# Mutating a minibinder against a nuclear transport factor 2 family protein

The target, a nuclear transport factor 2 family protein from Actinomycetes: MYVTDDHALAAGSGAAVVAELRDRVEIVDALHRFALGQDLKDRALFASAFTADAELDFRPAAAKWGARPPLMAGRDTIVTTILGLFTGRVDTTHQVTNTRVAVEDDTARLTALVEAQHLLTADREVFALLKNPYDVDLVRDGGRWLIHRMRIDNTWFTGDPSAIFTA

The starting design, an 87-residue minibinder: GDDDDDKELRRREKKATRDYAKPLYESKLEQAEDKREEDKKKGKKDADDDYKRRVKKAEKQYKQALDFVKNNDDQPPALGLFFLLQP

Computed backbone of the complex, before any changes:
């Protein structure tokens, strides 16, 4: 699902507009840290995107190739599971595009289109290229925007996700 | 110190692996059974053999996760914890 609101910045003082723009930049940055943390295999950067109790639901995407992974509940589970799968084994790149943001007080919703290539490090002919809509709920916590819930769907893929995401 | 931080990280990794490995294994068993029933409806003669193979693979991957949790391995298991079923 996408944020499809007819977007305009709220009318108001210059300070209010600047605060809204800062929020929107910081919200998108949380998703960038999610993406870049995986690509660099940087645990601290990847974990920095999430609240401690964050949830990641990959089930909509995984259903496209017949898999039903459980919901990943908790930042430690998300980070350990994903980096455990990829570190030393799978090279990834994530491109985050078409971001749309809706902010309400200390909560926000971000949708994006993310294209992620996954190549087996030992054999680059084995790959999974995914075009995934992301639907992200964020909260403001300690002056930062953090991912609280993330749902990843898939519009199309090429390659072999089963070979990349299973042993 | 740095050693204490490394030990705490490993403890969190083991807990996270323990928390996710069993639900993942159970999901793989469910998917294997569902796939067997689908294959039988389509008349595939090797449905039961494929089922046994998928279950054995799921058991092996679950054991790998448990070995990581019980031992002082330097790295979490890299394989099989995210997806186990193939079409």
């Amino acid at each position: 699902m996408y944020v499809t609101d007819d977007h305009a910045l709220a009318a108001g003082s210059g300070a209010a507009v600047v605060a809204e723009l800062r929020d929107r930049v910081e919200i998108v940055d949380a998703l960038h840290r999610f993406a870049l943390g995986q690509d660099l295999k940087d645990r601290a950067l990847f974990a920095s995107a999430f609240t401690a109790d964050a949830e990641l639901d990959f089930r909509p995407a995984a259903a496209k190739w017949g898999a039903r992974p459980p919901l990943m509940a908790g930042r430690d589970t998300i980070v350990t599971t994903i980096l455990g799968l990829f570190t030393g084994r799978v090279d990834t790149t994530h491109q985050v595009t078409n971001t749309r943001v809706a902010v309400e007080d200390d909560t926000a919703r971000l949708t994006a289109l993310v294209e992620a290539q996954h190549l087996l490090t030992a054999d680059r002919e084995v790959f999974a290229l995914l075009k995934n809509p992301y639907d992200v709920d964020l909260v403001r916590d300690g002056g930062r925007w953090l991912i609280h819930r993330m749902r990843i769907d898939n519009t199309w893929f090429t390659g072999d996700p089963s070979a990349i995401f299973t042993a | 110190g740095d050693d204490d931080d490394d030990k705490e990280l490993r403890r969190r990794e083991k807990k996270a692996t323990r928390d996710y490995a069993k639900p993942l294994y159970e999901s793989k068993l469910e998917q294997a059974e569902d796939k067997r029933e689908e294959d039988k409806k389509k008349g595939k003669k090797d449905a039961d053999d494929d089922y046994k193979r998928r279950v054995k693979k799921a058991e092996k991957q679950y054991k790998q996760a448990l070995d990581f949790v019980k031992n002082n391995d330097d790295q979490p298991p890299a394989l099989g914890l995210f997806f186990l079923l193939q079409p």

Every structure and outcome here was computed, not measured in an experiment.

The site combined a target loop (Arg68 to Met72) with a helical surface bearing Arg43, Asp76, Thr77, Thr80 and Thr81. The binder laid its first helix across both, while its third helix reached the target's Phe165. Each mutant was built on the best design so far, called the parent.

## Y20R

Given Y20R, the mutant was expected to bind far more weakly than the parent. The binder's Tyr20, in helix 1, had packed against the target's Pro70, Met72, Thr77 and Thr81 and hydrogen-bonded to the Pro70 backbone. Arginine yielded no reliable complex, perhaps because a flexible, charged chain suits this partly nonpolar surface poorly.

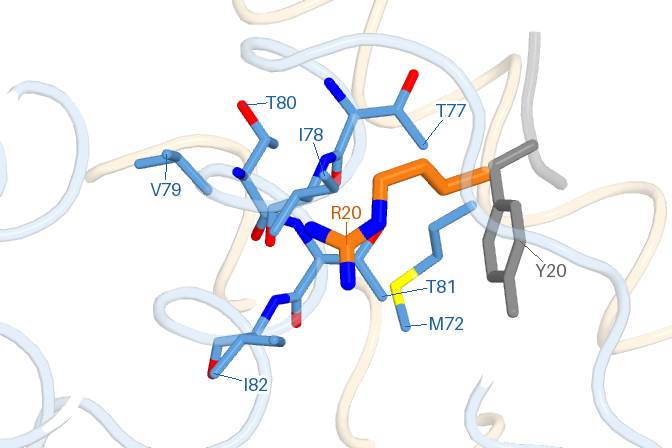
Y20R overlaid on the parent's pose near target Met72, Thr77 and Thr81, with the old side chain gray, the new one orange and target residues blue. Each close-up shows one of several predicted models, with close polar atoms joined by dashes; the text counts only contacts that most of the models share.

## R12M and D34E

According to the prediction, the R12M/D34E mutant bound much worse than the parent. In helix 1, Arg12 and Asp34 had formed salt bridges with the target's Asp76 and Arg68, respectively. One mutation removed a charge and the other lengthened an acidic side chain. The binder could not be placed with confidence, and either change might have been responsible.

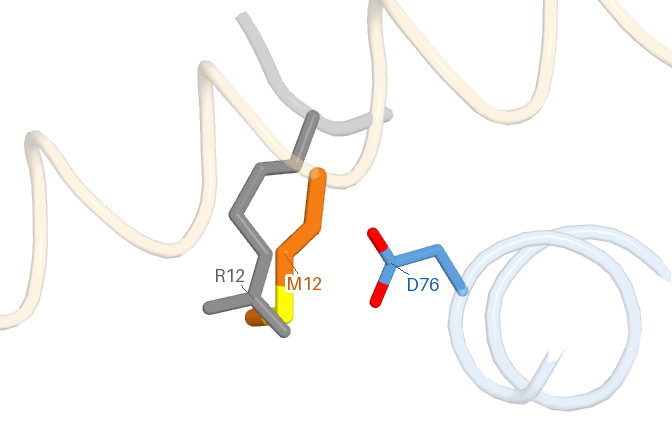
R12M beside the target's Asp76.

## L24M

L24M left predicted affinity about unchanged. Leu24, in helix 1, had rested on the target's Pro70, and the longer methionine reached Pro69 too as the binder shifted. Either nonpolar side chain seemed to suit the proline rings, and the parent was kept.

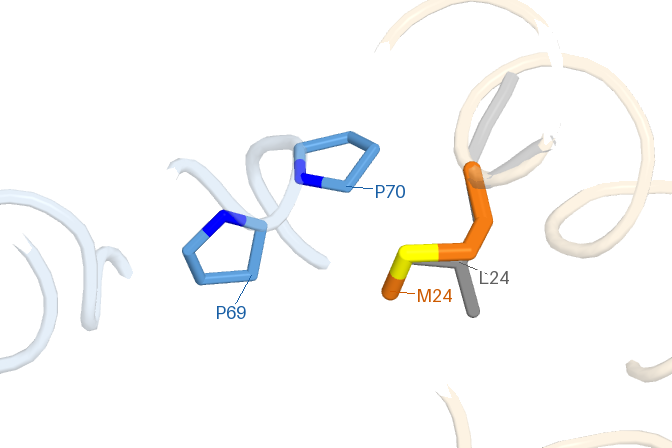
L24M with the target's Pro69 and Pro70.

## Y20H

With Y20H, binding was expected to fall far short of the parent's. Histidine is aromatic, but smaller and more polar than tyrosine, so it probably could not both cover the target's Met72 patch and reach the Pro70 backbone. No dependable arrangement emerged.

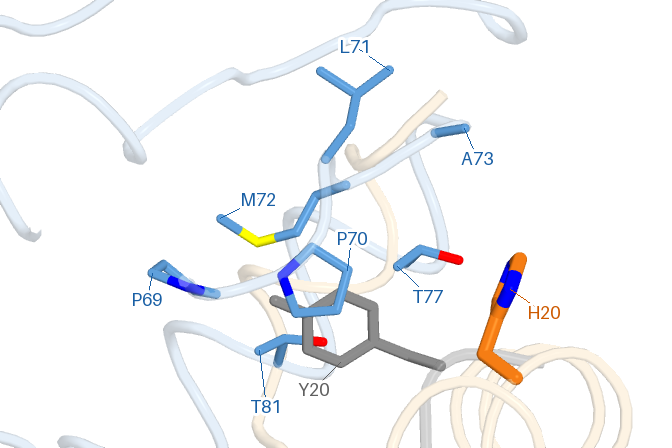
Y20H overlaid on the parent's pose, near target Pro70, Met72 and Thr77.

## Y20L

The prediction had Y20L binding far worse than the parent. Leucine kept position 20 hydrophobic but gave up the flat ring and hydroxyl, and the binder's placement became uncertain. Greasiness alone was apparently not enough beside the target's Pro70.

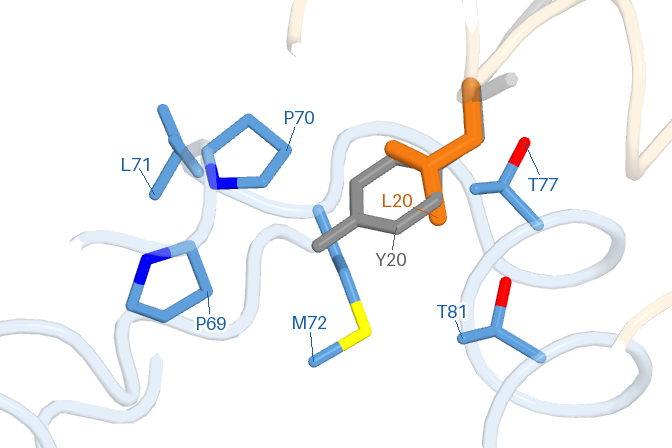
Y20L among the target's Pro70, Met72, Thr77 and Thr81.

## Y20H and K57W

Y20H with K57W brought a large loss in computed affinity. Lys57, in helix 2, had only grazed the target's Thr166 and Ala167. A bulky tryptophan there did not restore a credible complex, and Y20H had already caused such a loss alone.

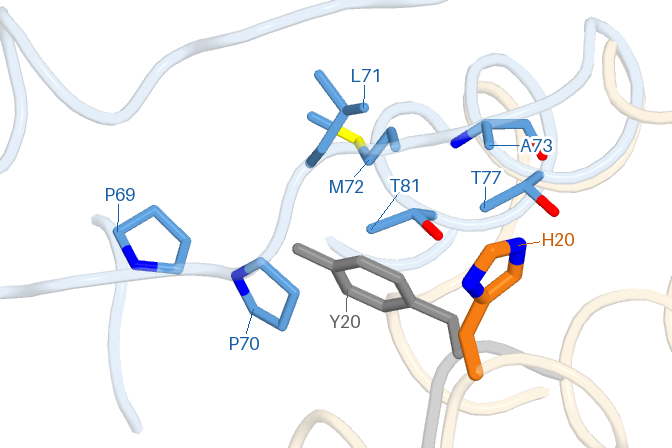
Y20H from the double mutant, overlaid on the parent's pose near target Pro70 and Met72.

## A78G and Q86L

Given A78G and Q86L, the mutant was expected to bind about as well as the parent. The binder shifted, and Gly78 in helix 3 brushed the target's Arg43, Leu83 and Gly84, where alanine had brushed only Gly84. In the binder's tail, Leu86 packed against the target's Thr166, which glutamine had merely skimmed. The effects may have been small or offsetting, and neither mutation was kept.

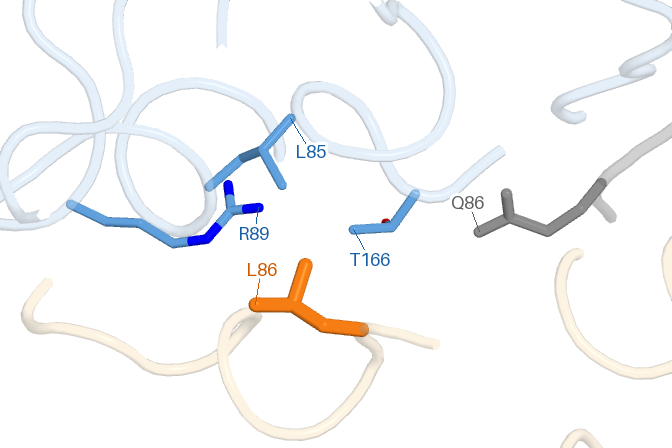
Q86L near target Leu85, Arg89 and Thr166, with the parent overlaid on the new pose.

## A16R

A16R was predicted to bind much worse than the parent. Ala16, in helix 1, had sat against the target's Asp76 and Thr80. Although arginine can pair with aspartate, no convincing complex formed, suggesting that there was too little room for it.

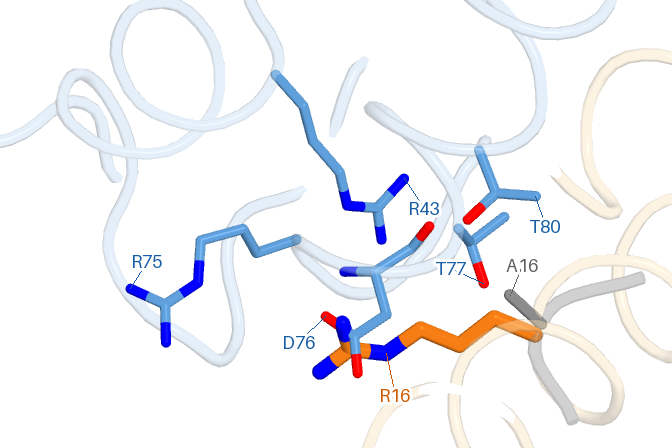
A16R overlaid on the parent's pose, near target Arg43, Asp76 and Thr80.

## T17P

For T17P, the result was a steep drop in modelled affinity. The binder's Thr17 had made only light contact with the target's Thr80, yet the mutant had no reliable placement. Proline lacks the backbone hydrogen that a helix needs, so it probably distorted helix 1.

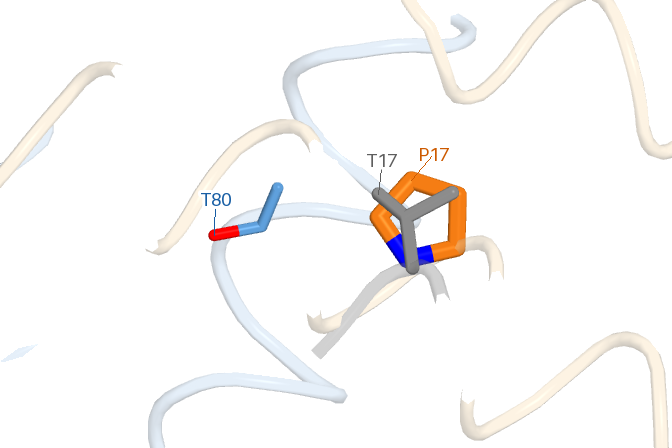
T17P beside the target's Thr80.

## S27T and D34P

With S27T and D34P, the mutant was expected to trail the parent badly in binding. In helix 1, Thr27 lost serine's hydrogen bond to the backbone of the target's Arg68, and Pro34 lost aspartate's salt bridge to its side chain. The binder's Gln31 also lost its hydrogen bond to that backbone. A new one, from binder Gln61 to the backbone of target Ala167, apparently could not compensate.

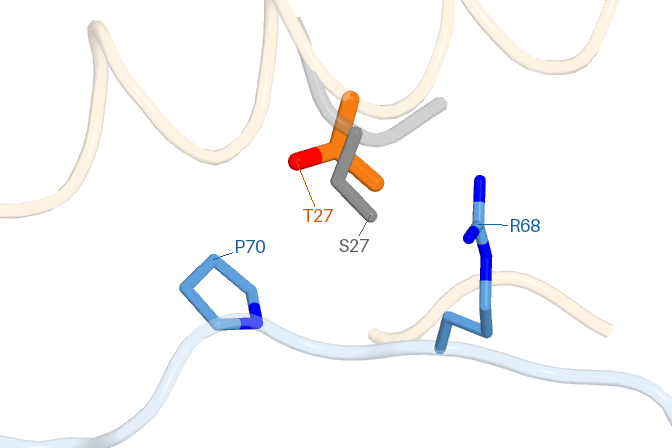
S27T with the target's Arg68 and Pro70.

## E13N and F82V

According to the prediction, the E13N/F82V mutant bound better than the parent, and it became the new parent. In helix 1, Asn13 traded glutamate's salt bridge with the target's Arg43 for hydrogen bonds to Arg43 and Thr80. In helix 3, Val82 gave up phenylalanine's packing on the target's Phe165 and lightly touched Leu85 and Ala167.

The binder shifted, bringing its Ala78 against the target's Thr80 and Gly84. Its Arg12 moved away from the like-charged target Arg75, though it lost packing on Asp76, and binder Gln31 lost its hydrogen bond. The new seating may explain the gain, but this mutant could not separate the two mutations.

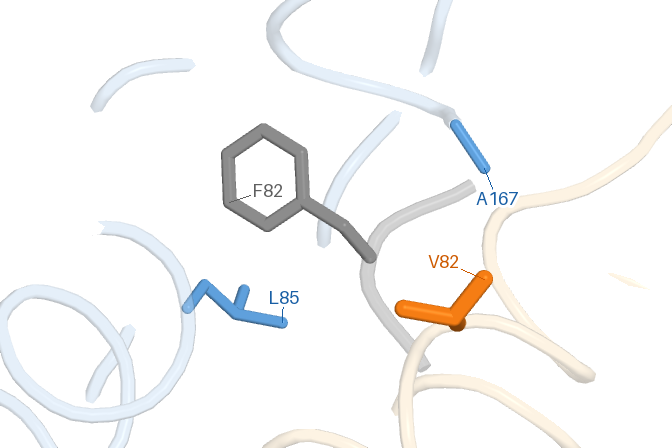
F82V near target Leu85 and Ala167, with the previous parent overlaid on the new pose.

## R12K and E30N

R12K with E30N produced a large loss in predicted affinity. In helix 1, Arg12 had paired with the target's Asp76, while Glu30 had just reached Arg68. Lysine keeps the charge but lacks arginine's forked hydrogen-bonding tip, and asparagine removes a negative charge near a positive one. With no trustworthy complex, the cause stayed open.

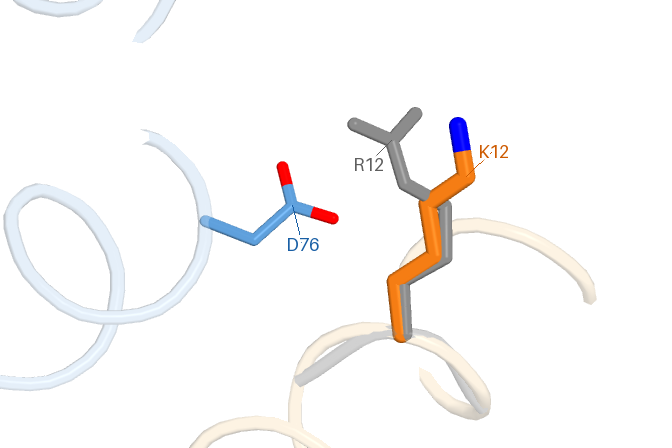
R12K overlaid on the parent's pose beside target Asp76.

## Y20I

Given Y20I, binding was expected to be far weaker than the parent's. The binder's Tyr20 had kept its packing and its hydrogen bond to the target's Pro70 through the shift. Short, branched isoleucine presumably could not reproduce them, and the binder found no clear position.

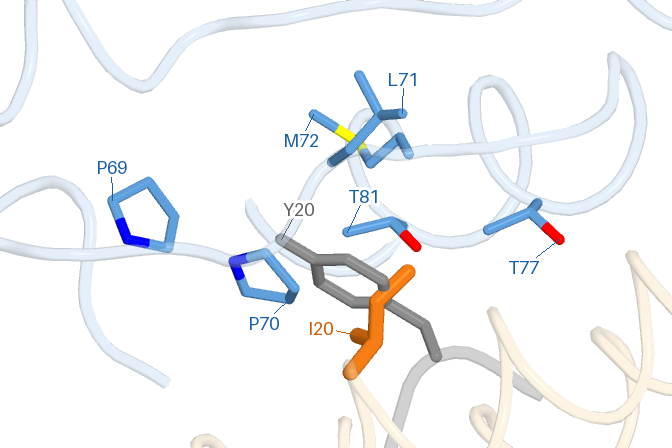
Y20I among the target's Pro70, Met72, Thr77 and Thr81.

## R10L and V82L

The R10L/V82L mutant was predicted to bind better than the parent, and both mutations were carried forward. The binder's Leu82 packed against the target's Leu85, Arg89 and Ala167, a patch valine had hardly reached, and Pro76 in a binder loop settled onto the target's Gly84. Position 10, in helix 1, had no lasting target contact before or after. Leucine's extra reach at 82 is therefore the likelier explanation, though it was not tested alone.

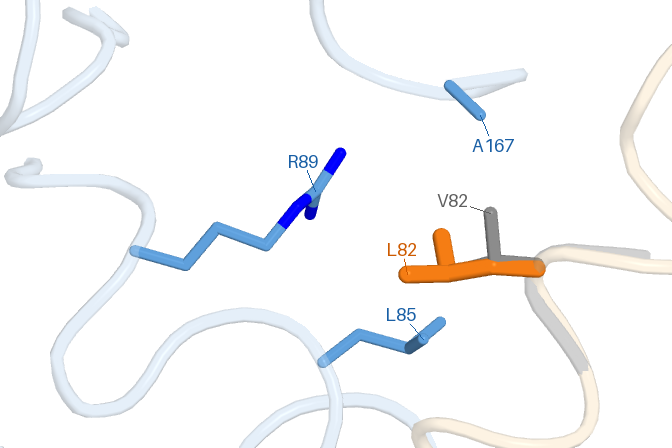
V82L with the target's Leu85, Arg89 and Ala167.

## N13E

N13E delivered a gain in computed affinity and was kept. Restoring the binder's original glutamate replaced asparagine's hydrogen bonds with the salt bridge to the target's Arg43, while packing on Thr80 persisted. A charged partner seemed to suit Arg43 better, which hints that the earlier E13N/F82V gain came despite the asparagine.

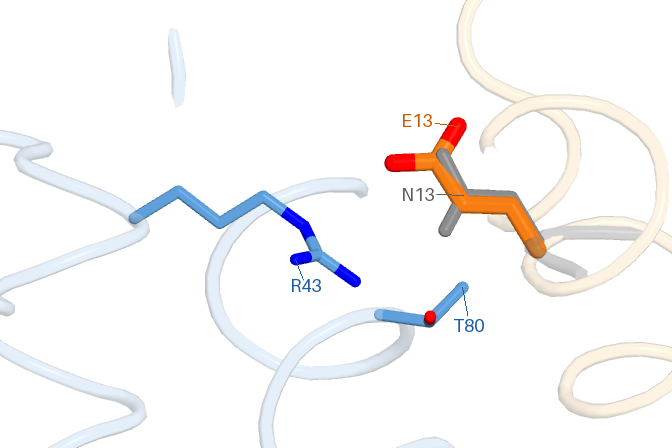
N13E with the target's Arg43 and Thr80.

## R12M and L79V

With R12M and L79V, the mutant was expected to fall far below the parent in binding. The binder's Met12 lay against the target's Asp76 but could not form arginine's salt bridge, and the neighboring bridge from binder Glu13 to target Arg43 vanished too. In helix 3, Val79 grazed the target's Thr80 instead of Gly84 and Leu85. Losing both charge pairs plausibly did much of the damage.

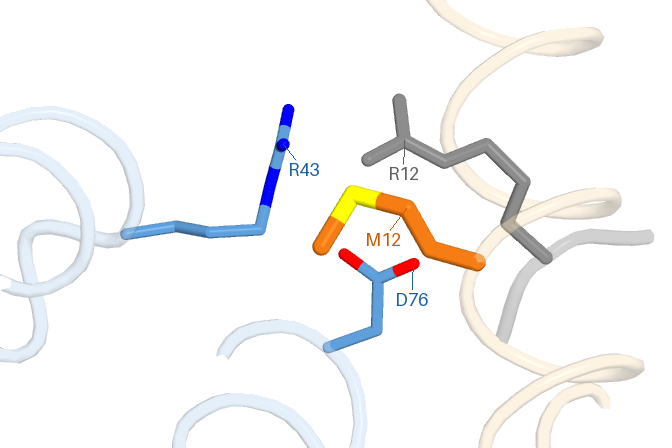
R12M with the target's Arg43 and Asp76.

## L24M and L82F

In the prediction, the L24M/L82F mutant bound much worse than the parent. The binder's Met24 again covered the target's Pro69 and Pro70, but Phe82 sat on the target's Gly84 instead of Leu85 and Arg89. The binder shifted, and its Pro76 and Ala78 lost their packing. Because L24M had been neutral in the starting design, the bulky phenylalanine is the stronger suspect.

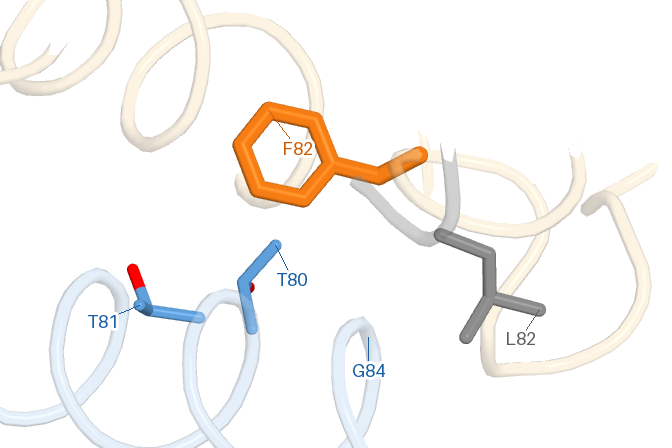
L82F near target Thr80, Thr81 and Gly84, with the parent overlaid on the new pose.

## L79A and L84H

L79A with L84H, both in helix 3, gave a large loss in modelled affinity. Ala79 brushed the target's Thr87 rather than Gly84 and Leu85, and His84 skimmed Thr166 where leucine had made no stable contact. As the binder moved, its Pro76, Ala78 and Leu82 each lost some packing. The two replaced leucines may have held helix 3 in position, since their own target contacts were too slight to explain the loss.

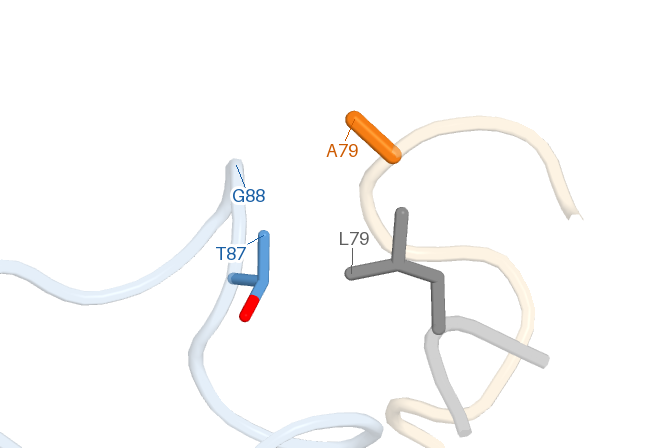
L79A near target Thr87 and Gly88, with the parent overlaid on the new pose.

## The final design

The best design was the one produced by the N13E mutation: GDDDDDKELLRREKKATRDYAKPLYESKLEQAEDKREEDKKKGKKDADDDYKRRVKKAEKQYKQALDFVKNNDDQPPALGLLFLLQP

With position 13 restored, it differed from the start only by R10L and F82L, yet it was predicted to bind far better. In its confidently modelled interface, the binder's Pro76, Ala78, Leu81, Leu82 and Leu85 formed a packing surface alongside helix 1.

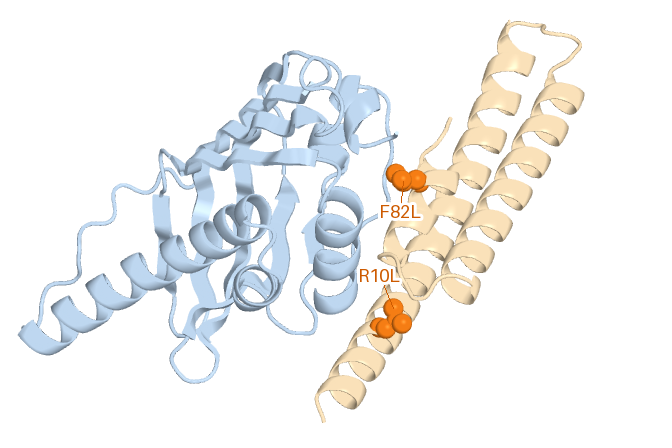
The final complex, with the target pale blue, the binder pale orange and side chains that differ from the start as orange spheres.

## What this target wants from a binder

The predictions favor an unbroken first helix with tyrosine at position 20, packing around the target's Met72 and hydrogen-bonding to the Pro70 backbone. Arginine, histidine, leucine and isoleucine all fared far worse there. Nearby, they favor a small residue at binder position 16 and accept leucine or methionine at 24.

Toward the ends of that helix, they favor complementary charges: binder Arg12, Glu13 and Asp34 opposite target Asp76, Arg43 and Arg68, with binder Ser27 bonding to the Arg68 backbone. Of these positions, only 13 was tested alone.

On helix 3, they favor leucine at 82 over valine or phenylalanine, with Ala78 close against the target's Gly84, though those comparisons involved paired mutations. They argue against prolines in helix 1, bulk at 16, giving up the salt bridges, and replacing the binder's Leu79 and Leu84 together.